# Fitting a helical minibinder to a PRD domain

A binder that lies against helices must cover their oily side chains while accommodating the charged groups beside them. The site on this PRD domain-containing protein from *Avibacterium* posed that problem, mixing phenylalanine, methionine and leucine with arginine and glutamate.

Target sequence: MRLQQQLTFLLQRKLIDEEIVQWMLHIRDHLHTQWHADVESPQVFMLFNHFAMALGRIKRGYAAHPLAQEILAEMQSAVVFPQVFQRHIELMQLIPLAIPDSEQTHFMANIYALSLSQPQILD

Starting 63-residue binder: SKVLEENLEIIGEEKKRYMRVVRKKAEKAGEGDIESVIELLKEVARFLKQRLEDLKPVVEYFN

Co-folded model of the target and the binder:
């Protein structure tokens, strides 16, 4: 995976700015060193693509519609959801931008999906 | 490309998970609640569309 090349490309296309690049690099280091995630995996590539694009939207004054209530409730009912939520809070502390609640539902969904493919991140 | 295929597979797995929620709702809904099942399906479709829109720039770069 070429996560740094991905961020450079998004920056070049003005979909994100240099602040977002730096925040994403800190998030990558956190996933690697603290969550023991395989940050070269396709799941992390998808997560980073979504996070970067979402932060770009938020800076431009947009927010995606929230995850449907029934889908969110199903995720929240999972046994591991408290651990997923803790991981979500850790990432929110790395991003000094206010993230709308609607976008946070998608961030949590991405972390949940990662935990299904790499359960060690919840250890 | 390999990147595109991997990302589409991940979206496909997400779709399967969300469709199980739709199917559970449909099984419990009975005849009177079909409209609410349709609305949930529309929400799932909106979510998947957003995922694909976010992927679009990466597809253009890696193709």
């Amino acid at each position: 995976m070429r996560l740094q090349q991905q961020l450079t490309f998004l920056l070049q296309r003005k979909l994100i700015d240099e602040e977002i690049v730096q925040w994403m690099l800190h998030i990558r280091d956190h996933l690697h060193t603290q969550w023991h995630a395989d940050v070269e995996s396709p799941q992390v590539f998808m997560l980073f693509n979504h996070f970067a694009m979402a932060l770009g939207r938020i800076k431009r004054g947009y927010a995606a519609h929230p995850l449907a209530q029934e889908i969110l409730a199903e995720m929240q009912s999972a046994v591991v959801f408290p651990q997923v939520f803790q991981r979500h809070i850790e990432l929110m502390q790395l991003i000094p931008l206010a993230i709308p609640d609607s976008e946070q539902t998608h961030f949590m969904a991405n972390i949940y999906a990662l935990s299904l493919s790499q359960p060690q991140i919840l250890d | 490309s390999k990147v595109l295929e991997e990302n589409l597979e991940i979206i496909g797995e997400e779709k399967k998970r969300y469709m199980r929620v739709v199917r559970k709702k449909a099984e419990k809904a009975g005849e009177g609640d079909i409209e609410s099942v349709i609305e949930l399906l529309k929400e799932v479709a909106r979510f998947l569309k957003q995922r694909l829109e976010d992927l679009k720039p990466v597809v253009e770069y890696f193709n």

All structures and binding outcomes described here were computed, not measured. Each round modified the current lead, initially the starting binder, and was compared with it. Target residues are labelled as such; all others belong to the binder.

## Round 1: Thr10, Leu21 and Val50

Threonine in place of Ile10, leucine in place of Val21 and valine in place of Gln50 were predicted to bind far worse. On the first helix, Ile10 had rested against target Pro42, Gln43 and Met46, and Val21 against target Glu70, Ile71 and Glu74. Smaller, more polar threonine may have suited its patch poorly, but the variant could not be placed reliably, leaving the cause uncertain.

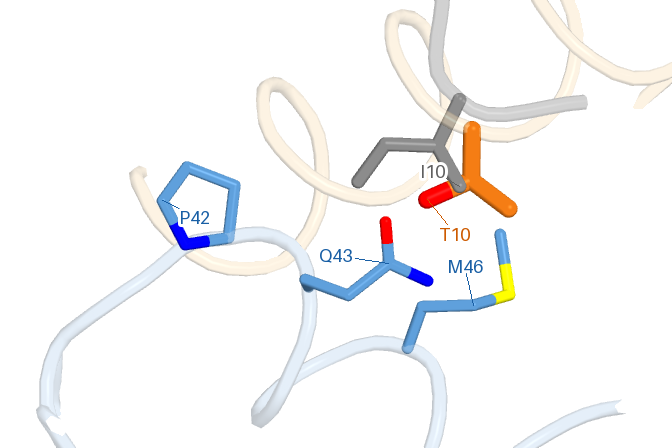
Threonine in place of Ile10, overlaid on the earlier pose near target Pro42, Gln43 and Met46, with the old side chain gray, the new orange and the target blue. Throughout, dashed lines are the polar contacts of just the one model drawn; the text follows the consensus of the predictions, so the two can differ.

## Round 2: Met40 and Leu44

Methionine in place of Leu40 and leucine in place of Val44, both on the second helix, were expected to reduce affinity. Met40 still lay against target Glu70, but Leu44 lacked valine's marginal contact with target Ile71. Tyr18 also left target Leu67, and the lost packing may have outweighed a new salt bridge from Glu60 to target Arg13.

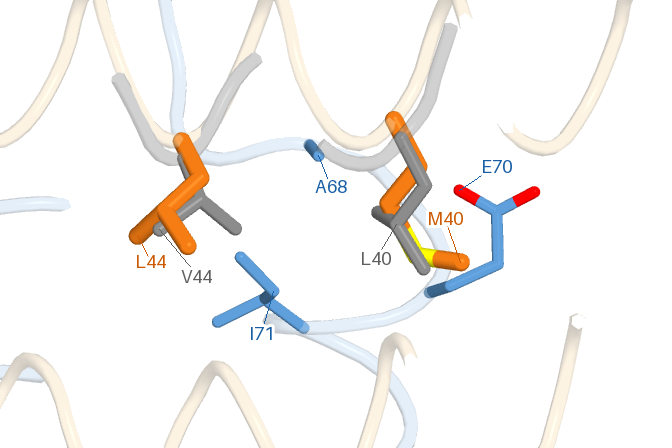
Met40 and Leu44 with target Ala68, Glu70 and Ile71.

## Round 3: Lys40 and Ala43

With lysine in place of Leu40 and alanine in place of Glu43, the predicted effect was strongly negative. Ala43 stayed against target Ala68. Lys40 formed a salt bridge with target Glu70, but Lys25 lost its own, so one charge pair merely replaced another. Val21 also lost its packing on target Ile71.

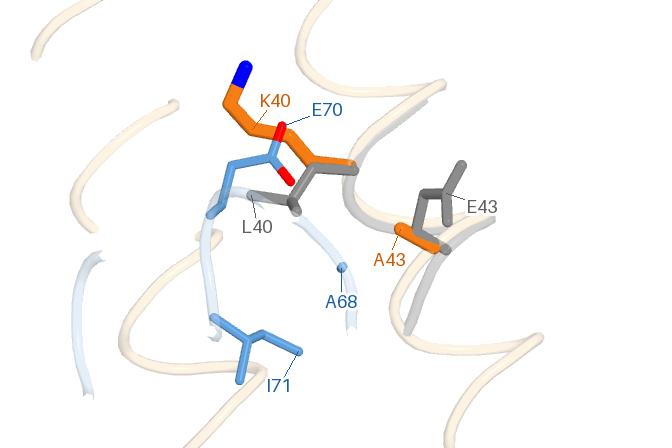
Lys40 and Ala43 with target Ala68, Glu70 and Ile71.

## Round 4: Ile41 and Ser43

Isoleucine in place of Leu41 and serine in place of Glu43 were predicted to be tolerated, without clear gain. Position 41 had no lasting target contact in either form. Serine only grazed target Ala68, suggesting that glutamate's closer contact had contributed little. The starting binder remained the lead.

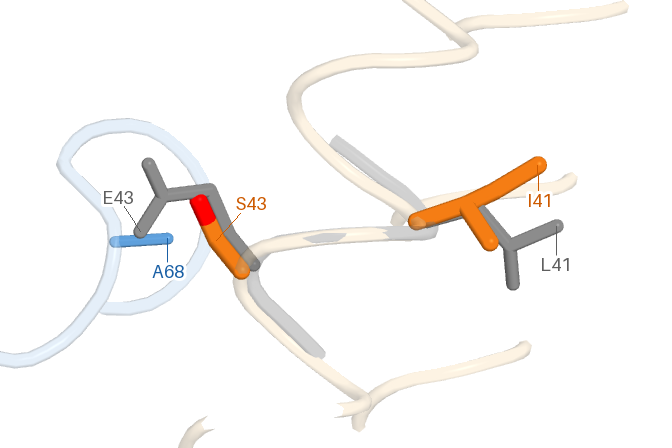
Ser43 and Ile41 with target Ala68.

## Round 5: Gly7 and Lys43

With glycine in place of Asn7 and lysine in place of Glu43, the binder was predicted to bind better. Asparagine had pressed its polar side chain against target Phe45 and Met46, whereas glycine only brushed the methionine. Removing an amide from an oily surface may have helped, as may the charge reversal at 43, which preserved contact with target Ala68. Both substitutions entered the lead.

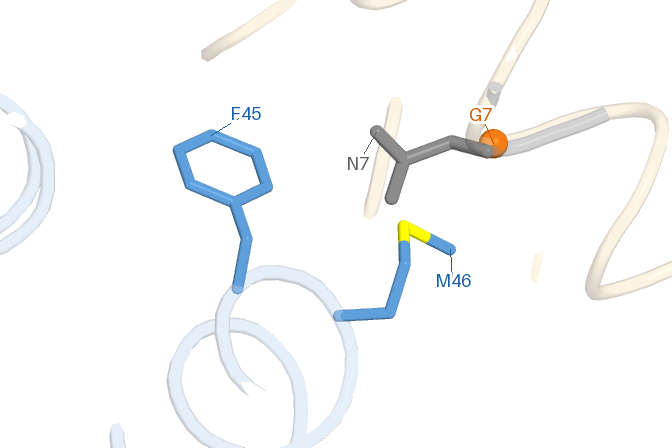
Glycine in place of Asn7, with target Phe45 and Met46.

## Round 6: Gln47 and Tyr51

Glutamine in place of Phe47 and tyrosine in place of Arg51 left predicted affinity about the same. Gln47 gave up target His106 but hydrogen-bonded to the backbone of target Ala68. Tyr51 packed against target His50 and His106, hydrogen-bonding to the latter. One aromatic ring may have compensated for the other, and the lead was unchanged.

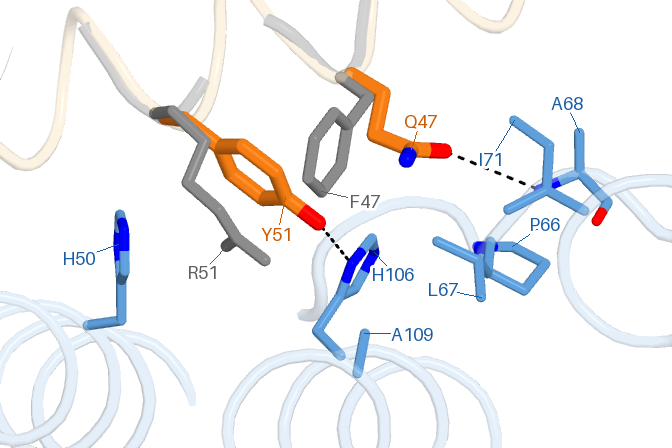
Gln47 and Tyr51 with target His50, Leu67, Ala68, His106 and nearby residues.

## Round 7: Arg18, Val24 and Leu51

Arginine in place of Tyr18, valine in place of Lys24 and leucine in place of Arg51 were predicted to be damaging. Arg18 kept target Ile71 but lost target Leu67, and uncharged Val24 could not pair with target Glu74. Leu51 scarcely reached target His50. Lost ring packing and a lost salt bridge were both plausible causes.

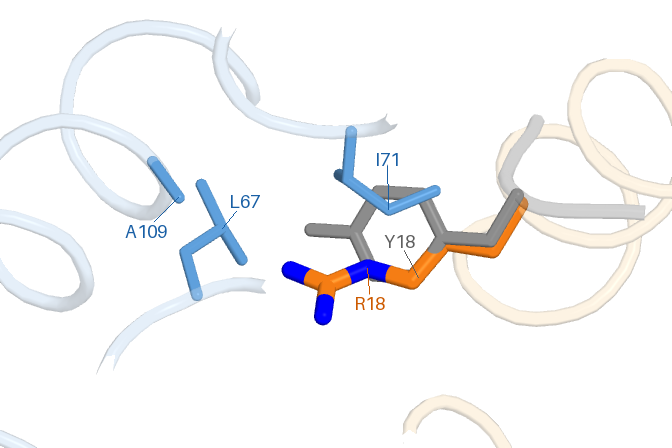
Arginine in place of Tyr18, with target Leu67, Ile71 and Ala109.

## Round 8: Arg24, Leu56 and Ile57

Arginine in place of Lys24, leucine in place of Lys56 and isoleucine in place of Pro57 were expected to enhance affinity. Arg24 preserved the salt bridge to target Glu74, Leu56 made no stable target contact, and Ile57 touched target Phe9 and Leu15 more lightly than proline had. These contacts explained little. Proline lacks a backbone NH, so its removal may have regularized the helix; nearby, Val58 gained contact with target Leu10. All three were carried forward.

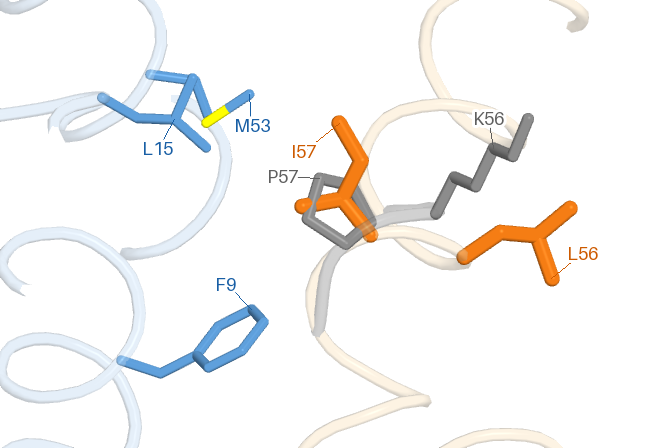
Ile57 and Leu56 with target Phe9, Leu15 and Met53.

## Round 9: Lys17 and Gln40

Given lysine in place of Arg17 and glutamine in place of Leu40, the binder was predicted to bind much more weakly. The shorter lysine hardly reached target Leu116, on which arginine had rested. Gln40 hydrogen-bonded to target Glu70 but lost target Ile71, apparently a poor exchange for nonpolar packing.

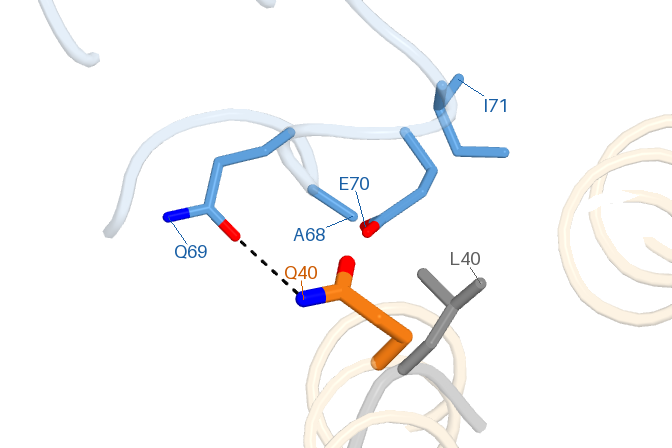
Glutamine in place of Leu40, with target Ala68, Gln69, Glu70 and Ile71.

## Round 10: Leu47 and Ala51

For leucine in place of Phe47 and alanine in place of Arg51, the predicted effect was neutral. Leu47 only skimmed target His106, and Ala51 abandoned hydrogen bonds to target Asn110 and the backbone of target Met46. Those interactions seemed dispensable, but the variant was not adopted.

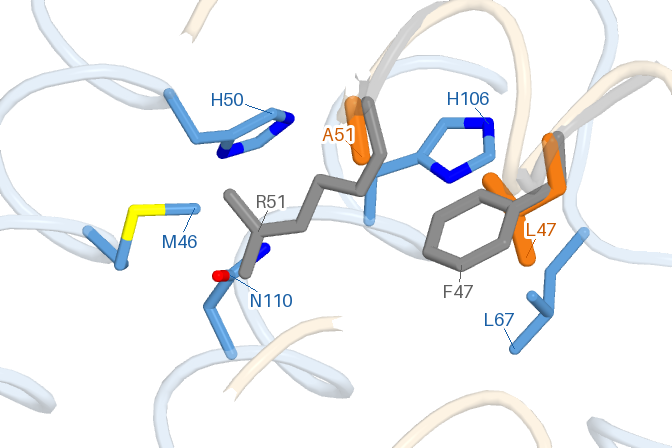
Ala51 and Leu47 with target Met46, His50, Leu67, His106 and Asn110.

## Round 11: Leu17 and Ala60

Leucine in place of Arg17 and alanine in place of Glu60 were predicted to bind worse. Although hydrophobic, Leu17 missed target Leu116 and only brushed target Tyr112, suggesting that reach mattered here. Ala60 removed the salt bridge to target Arg13, an equally plausible cost.

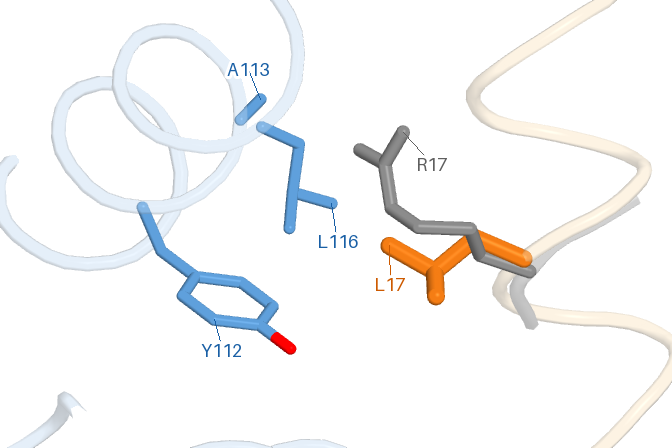
Leucine in place of Arg17, with target Tyr112, Ala113 and Leu116.

## Round 12: Ile7 and Leu43

Isoleucine in place of Gly7 and leucine in place of Lys43 were expected to reduce affinity sharply. Leu43 retained target Ala68, and Ile7 packed against target Phe45 and Met46. However, Val3 left that phenylalanine and Glu6 lost its salt bridge to target Arg2. Even an oily side chain at 7 may have crowded its neighbors off the surface.

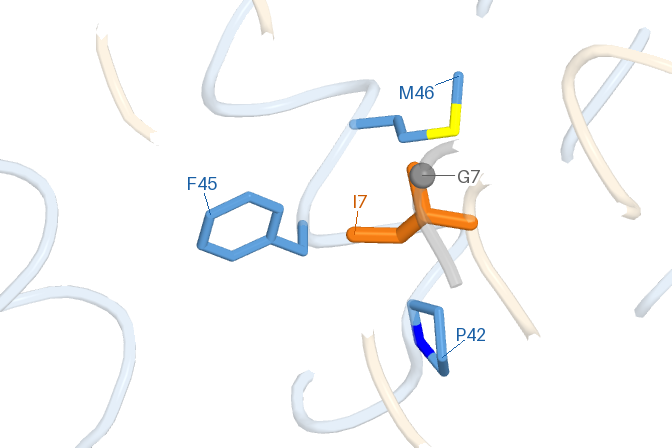
Isoleucine in place of Gly7, with target Pro42, Phe45 and Met46.

## Round 13: Ile21 and Lys51

Isoleucine in place of Val21 and lysine in place of Arg51 were predicted to be tolerated, though no better. Isoleucine, branched like valine, kept target Glu70, Ile71 and Glu74. Lysine held the hydrogen bond to target Asn110 but released target Met46. The current lead stood.

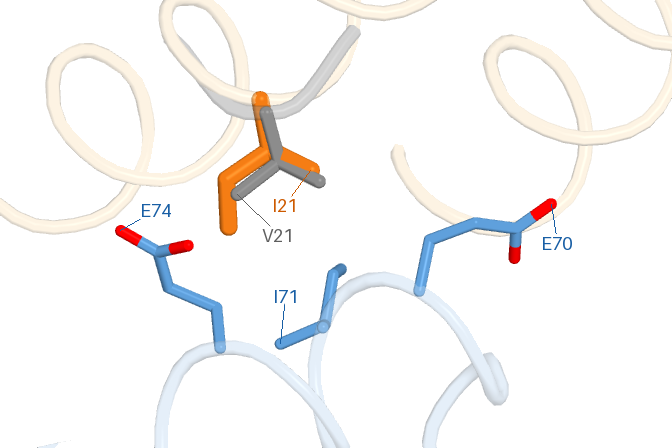
Isoleucine in place of Val21, with target Glu70, Ile71 and Glu74.

## Round 14: Ala6, Glu43 and Asn51

Alanine in place of Glu6, glutamate in place of Lys43 and asparagine in place of Arg51 were predicted to be highly damaging. Ala6 could not pair with target Arg2, Asn51 lost touch with the target, and Glu43 remained against target Ala68. The binder shifted, pulling Ile10 off target Pro42 and Gln43, and Ile11 off target Met46. The missing salt bridge may have helped position this helix.

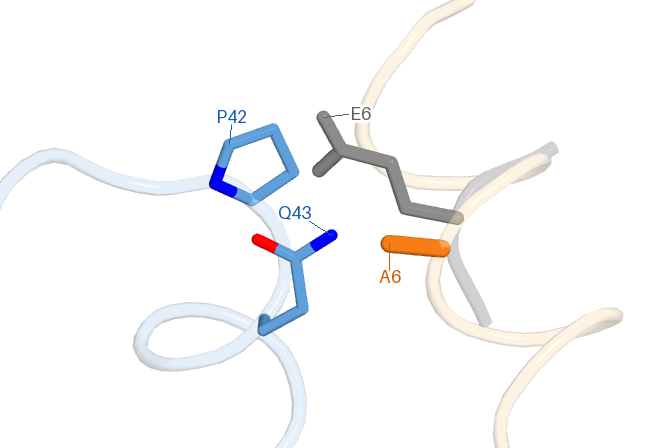
Alanine in place of Glu6 near target Pro42 and Gln43, with the old binder overlaid on the new pose.

## Round 15: Tyr7, Leu54 and Lys61

The predicted effect of tyrosine in place of Gly7, leucine in place of Asp54 and lysine in place of Tyr61 was strongly negative. Tyr7 covered target Pro42, Phe45 and Met46, but Val3 and Glu6 lost the same interactions as in round 12, again suggesting crowding. Leu54 packed against target Asn49 and Met53 without the earlier backbone hydrogen bond to that asparagine. Lys61 kept target Phe9 but lost target Gln5.

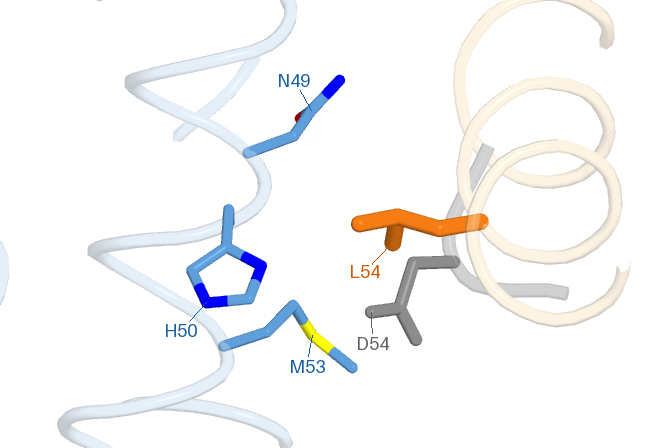
Leucine in place of Asp54, with target Asn49, His50 and Met53.

## Round 16: Asn7, Lys24 and Leu58

With asparagine in place of Gly7, lysine in place of Arg24 and leucine in place of Val58, the binder was predicted to bind more weakly. Lys24 maintained the salt bridge to target Glu74, while Leu58 traded target Leu10 for the more polar target Gln6. Asn7 returned its amide to target Phe45 and Met46, and the outcome was consistent with a preference for glycine there.

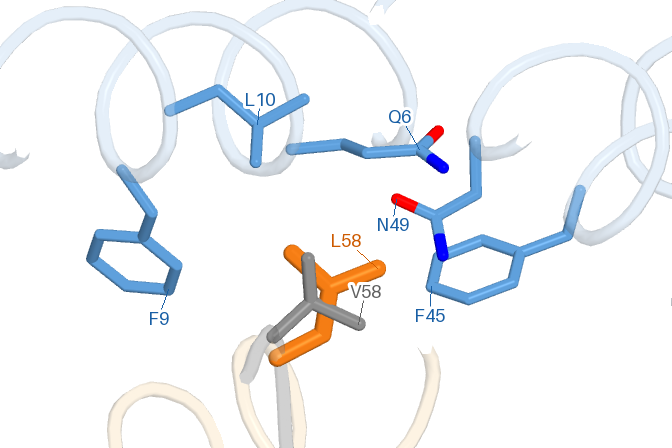
Leucine in place of Val58, with target Gln6, Phe9, Leu10, Phe45 and Asn49.

## Round 17: Arg14 and Ala61

Arginine in place of Glu14 and alanine in place of Tyr61 were predicted to be advantageous. Glutamate had made no persistent target contact, whereas Arg14 hydrogen-bonded to target Asn110, and Arg51 moved from that residue to target His50. Ala61 kept target Phe9 and gained a backbone hydrogen bond to target Gln5, perhaps because losing the ring allowed a closer approach. Tyr18 also regained target Leu67. The pair joined the lead.

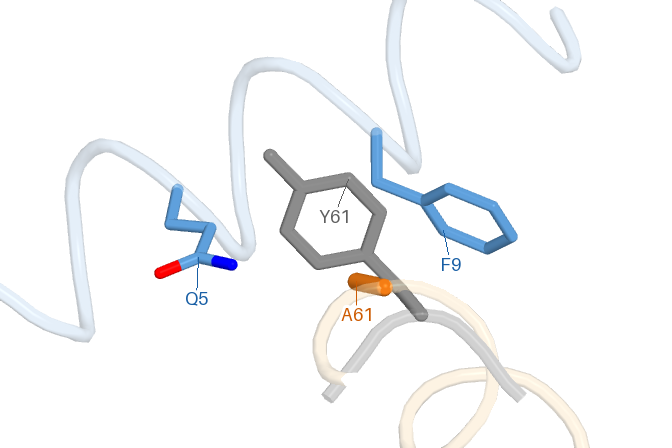
Alanine in place of Tyr61, with target Gln5 and Phe9.

## Round 18: Tyr17 and Tyr60

Tyrosine in place of both Arg17 and Glu60 was predicted to bind far worse. Tyr17 exchanged target Leu116 for target Ile71, Glu74 and Tyr112. Tyr60 stayed on target Phe9 but forfeited the salt bridge to target Arg13. The new aromatic packing apparently could not replace what was lost.

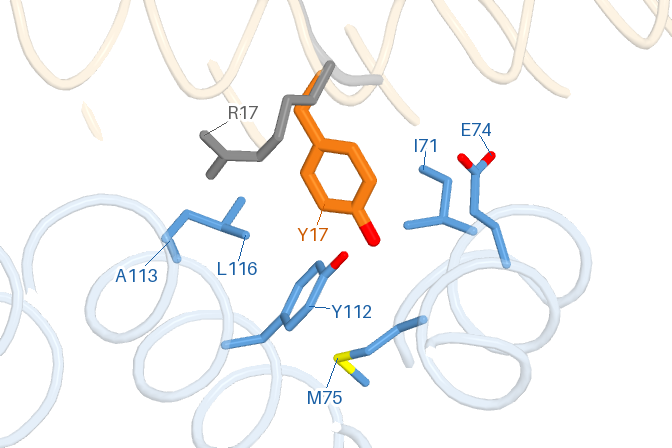
Tyrosine in place of Arg17, with target Ile71, Glu74, Tyr112, Leu116 and nearby residues.

## The resulting binder

The round 17 design was the best overall, carrying Gly7, Arg14, Arg24, Lys43, Leu56, Ile57 and Ala61. Its interface was modelled with confidence, and it was predicted to bind far more tightly than the starting binder.

Final sequence: SKVLEEGLEIIGERKKRYMRVVRRKAEKAGEGDIESVIELLKKVARFLKQRLEDLLIVVEAFN

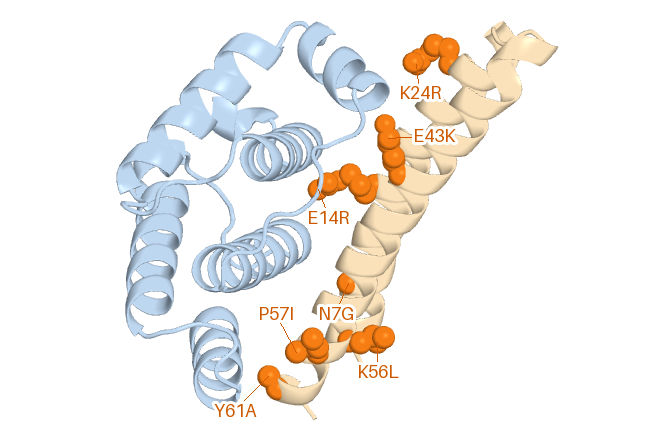
The final complex, with the target pale blue, the binder pale orange and the substituted side chains as orange spheres.

## What the target wants from a binder

Because substitutions always came in groups, individual preferences remained inferences. The predictions favored nonpolar packing around target Phe45 and Met46, supplied by Val3, Ile10, Ile11, Leu55, Val58 and Phe62, with glycine leaving room at position 7. Near target Leu67, Glu70 and Ile71, they favored Tyr18, valine or isoleucine at 21, and Leu40.

Among charged residues, they favored Glu6 and Glu60 opposite target Arg2 and Arg13, and basic side chains at 24 and 25 opposite target Glu74 and Glu70. The best models also had Arg17 reaching target Leu116, Arg14 bonding to target Asn110, Lys43 against target Ala68, Asp54 beside target Asn49 and Arg57, and a small residue at 61. Positions 47 and 51 accepted varied chemistry.

The predictions argued against bulk at 7, polar replacements for Leu40, replacing Arg17, and giving up the salt bridges at 6, 24 or 60. A new contact was often a poor bargain when it displaced an existing one.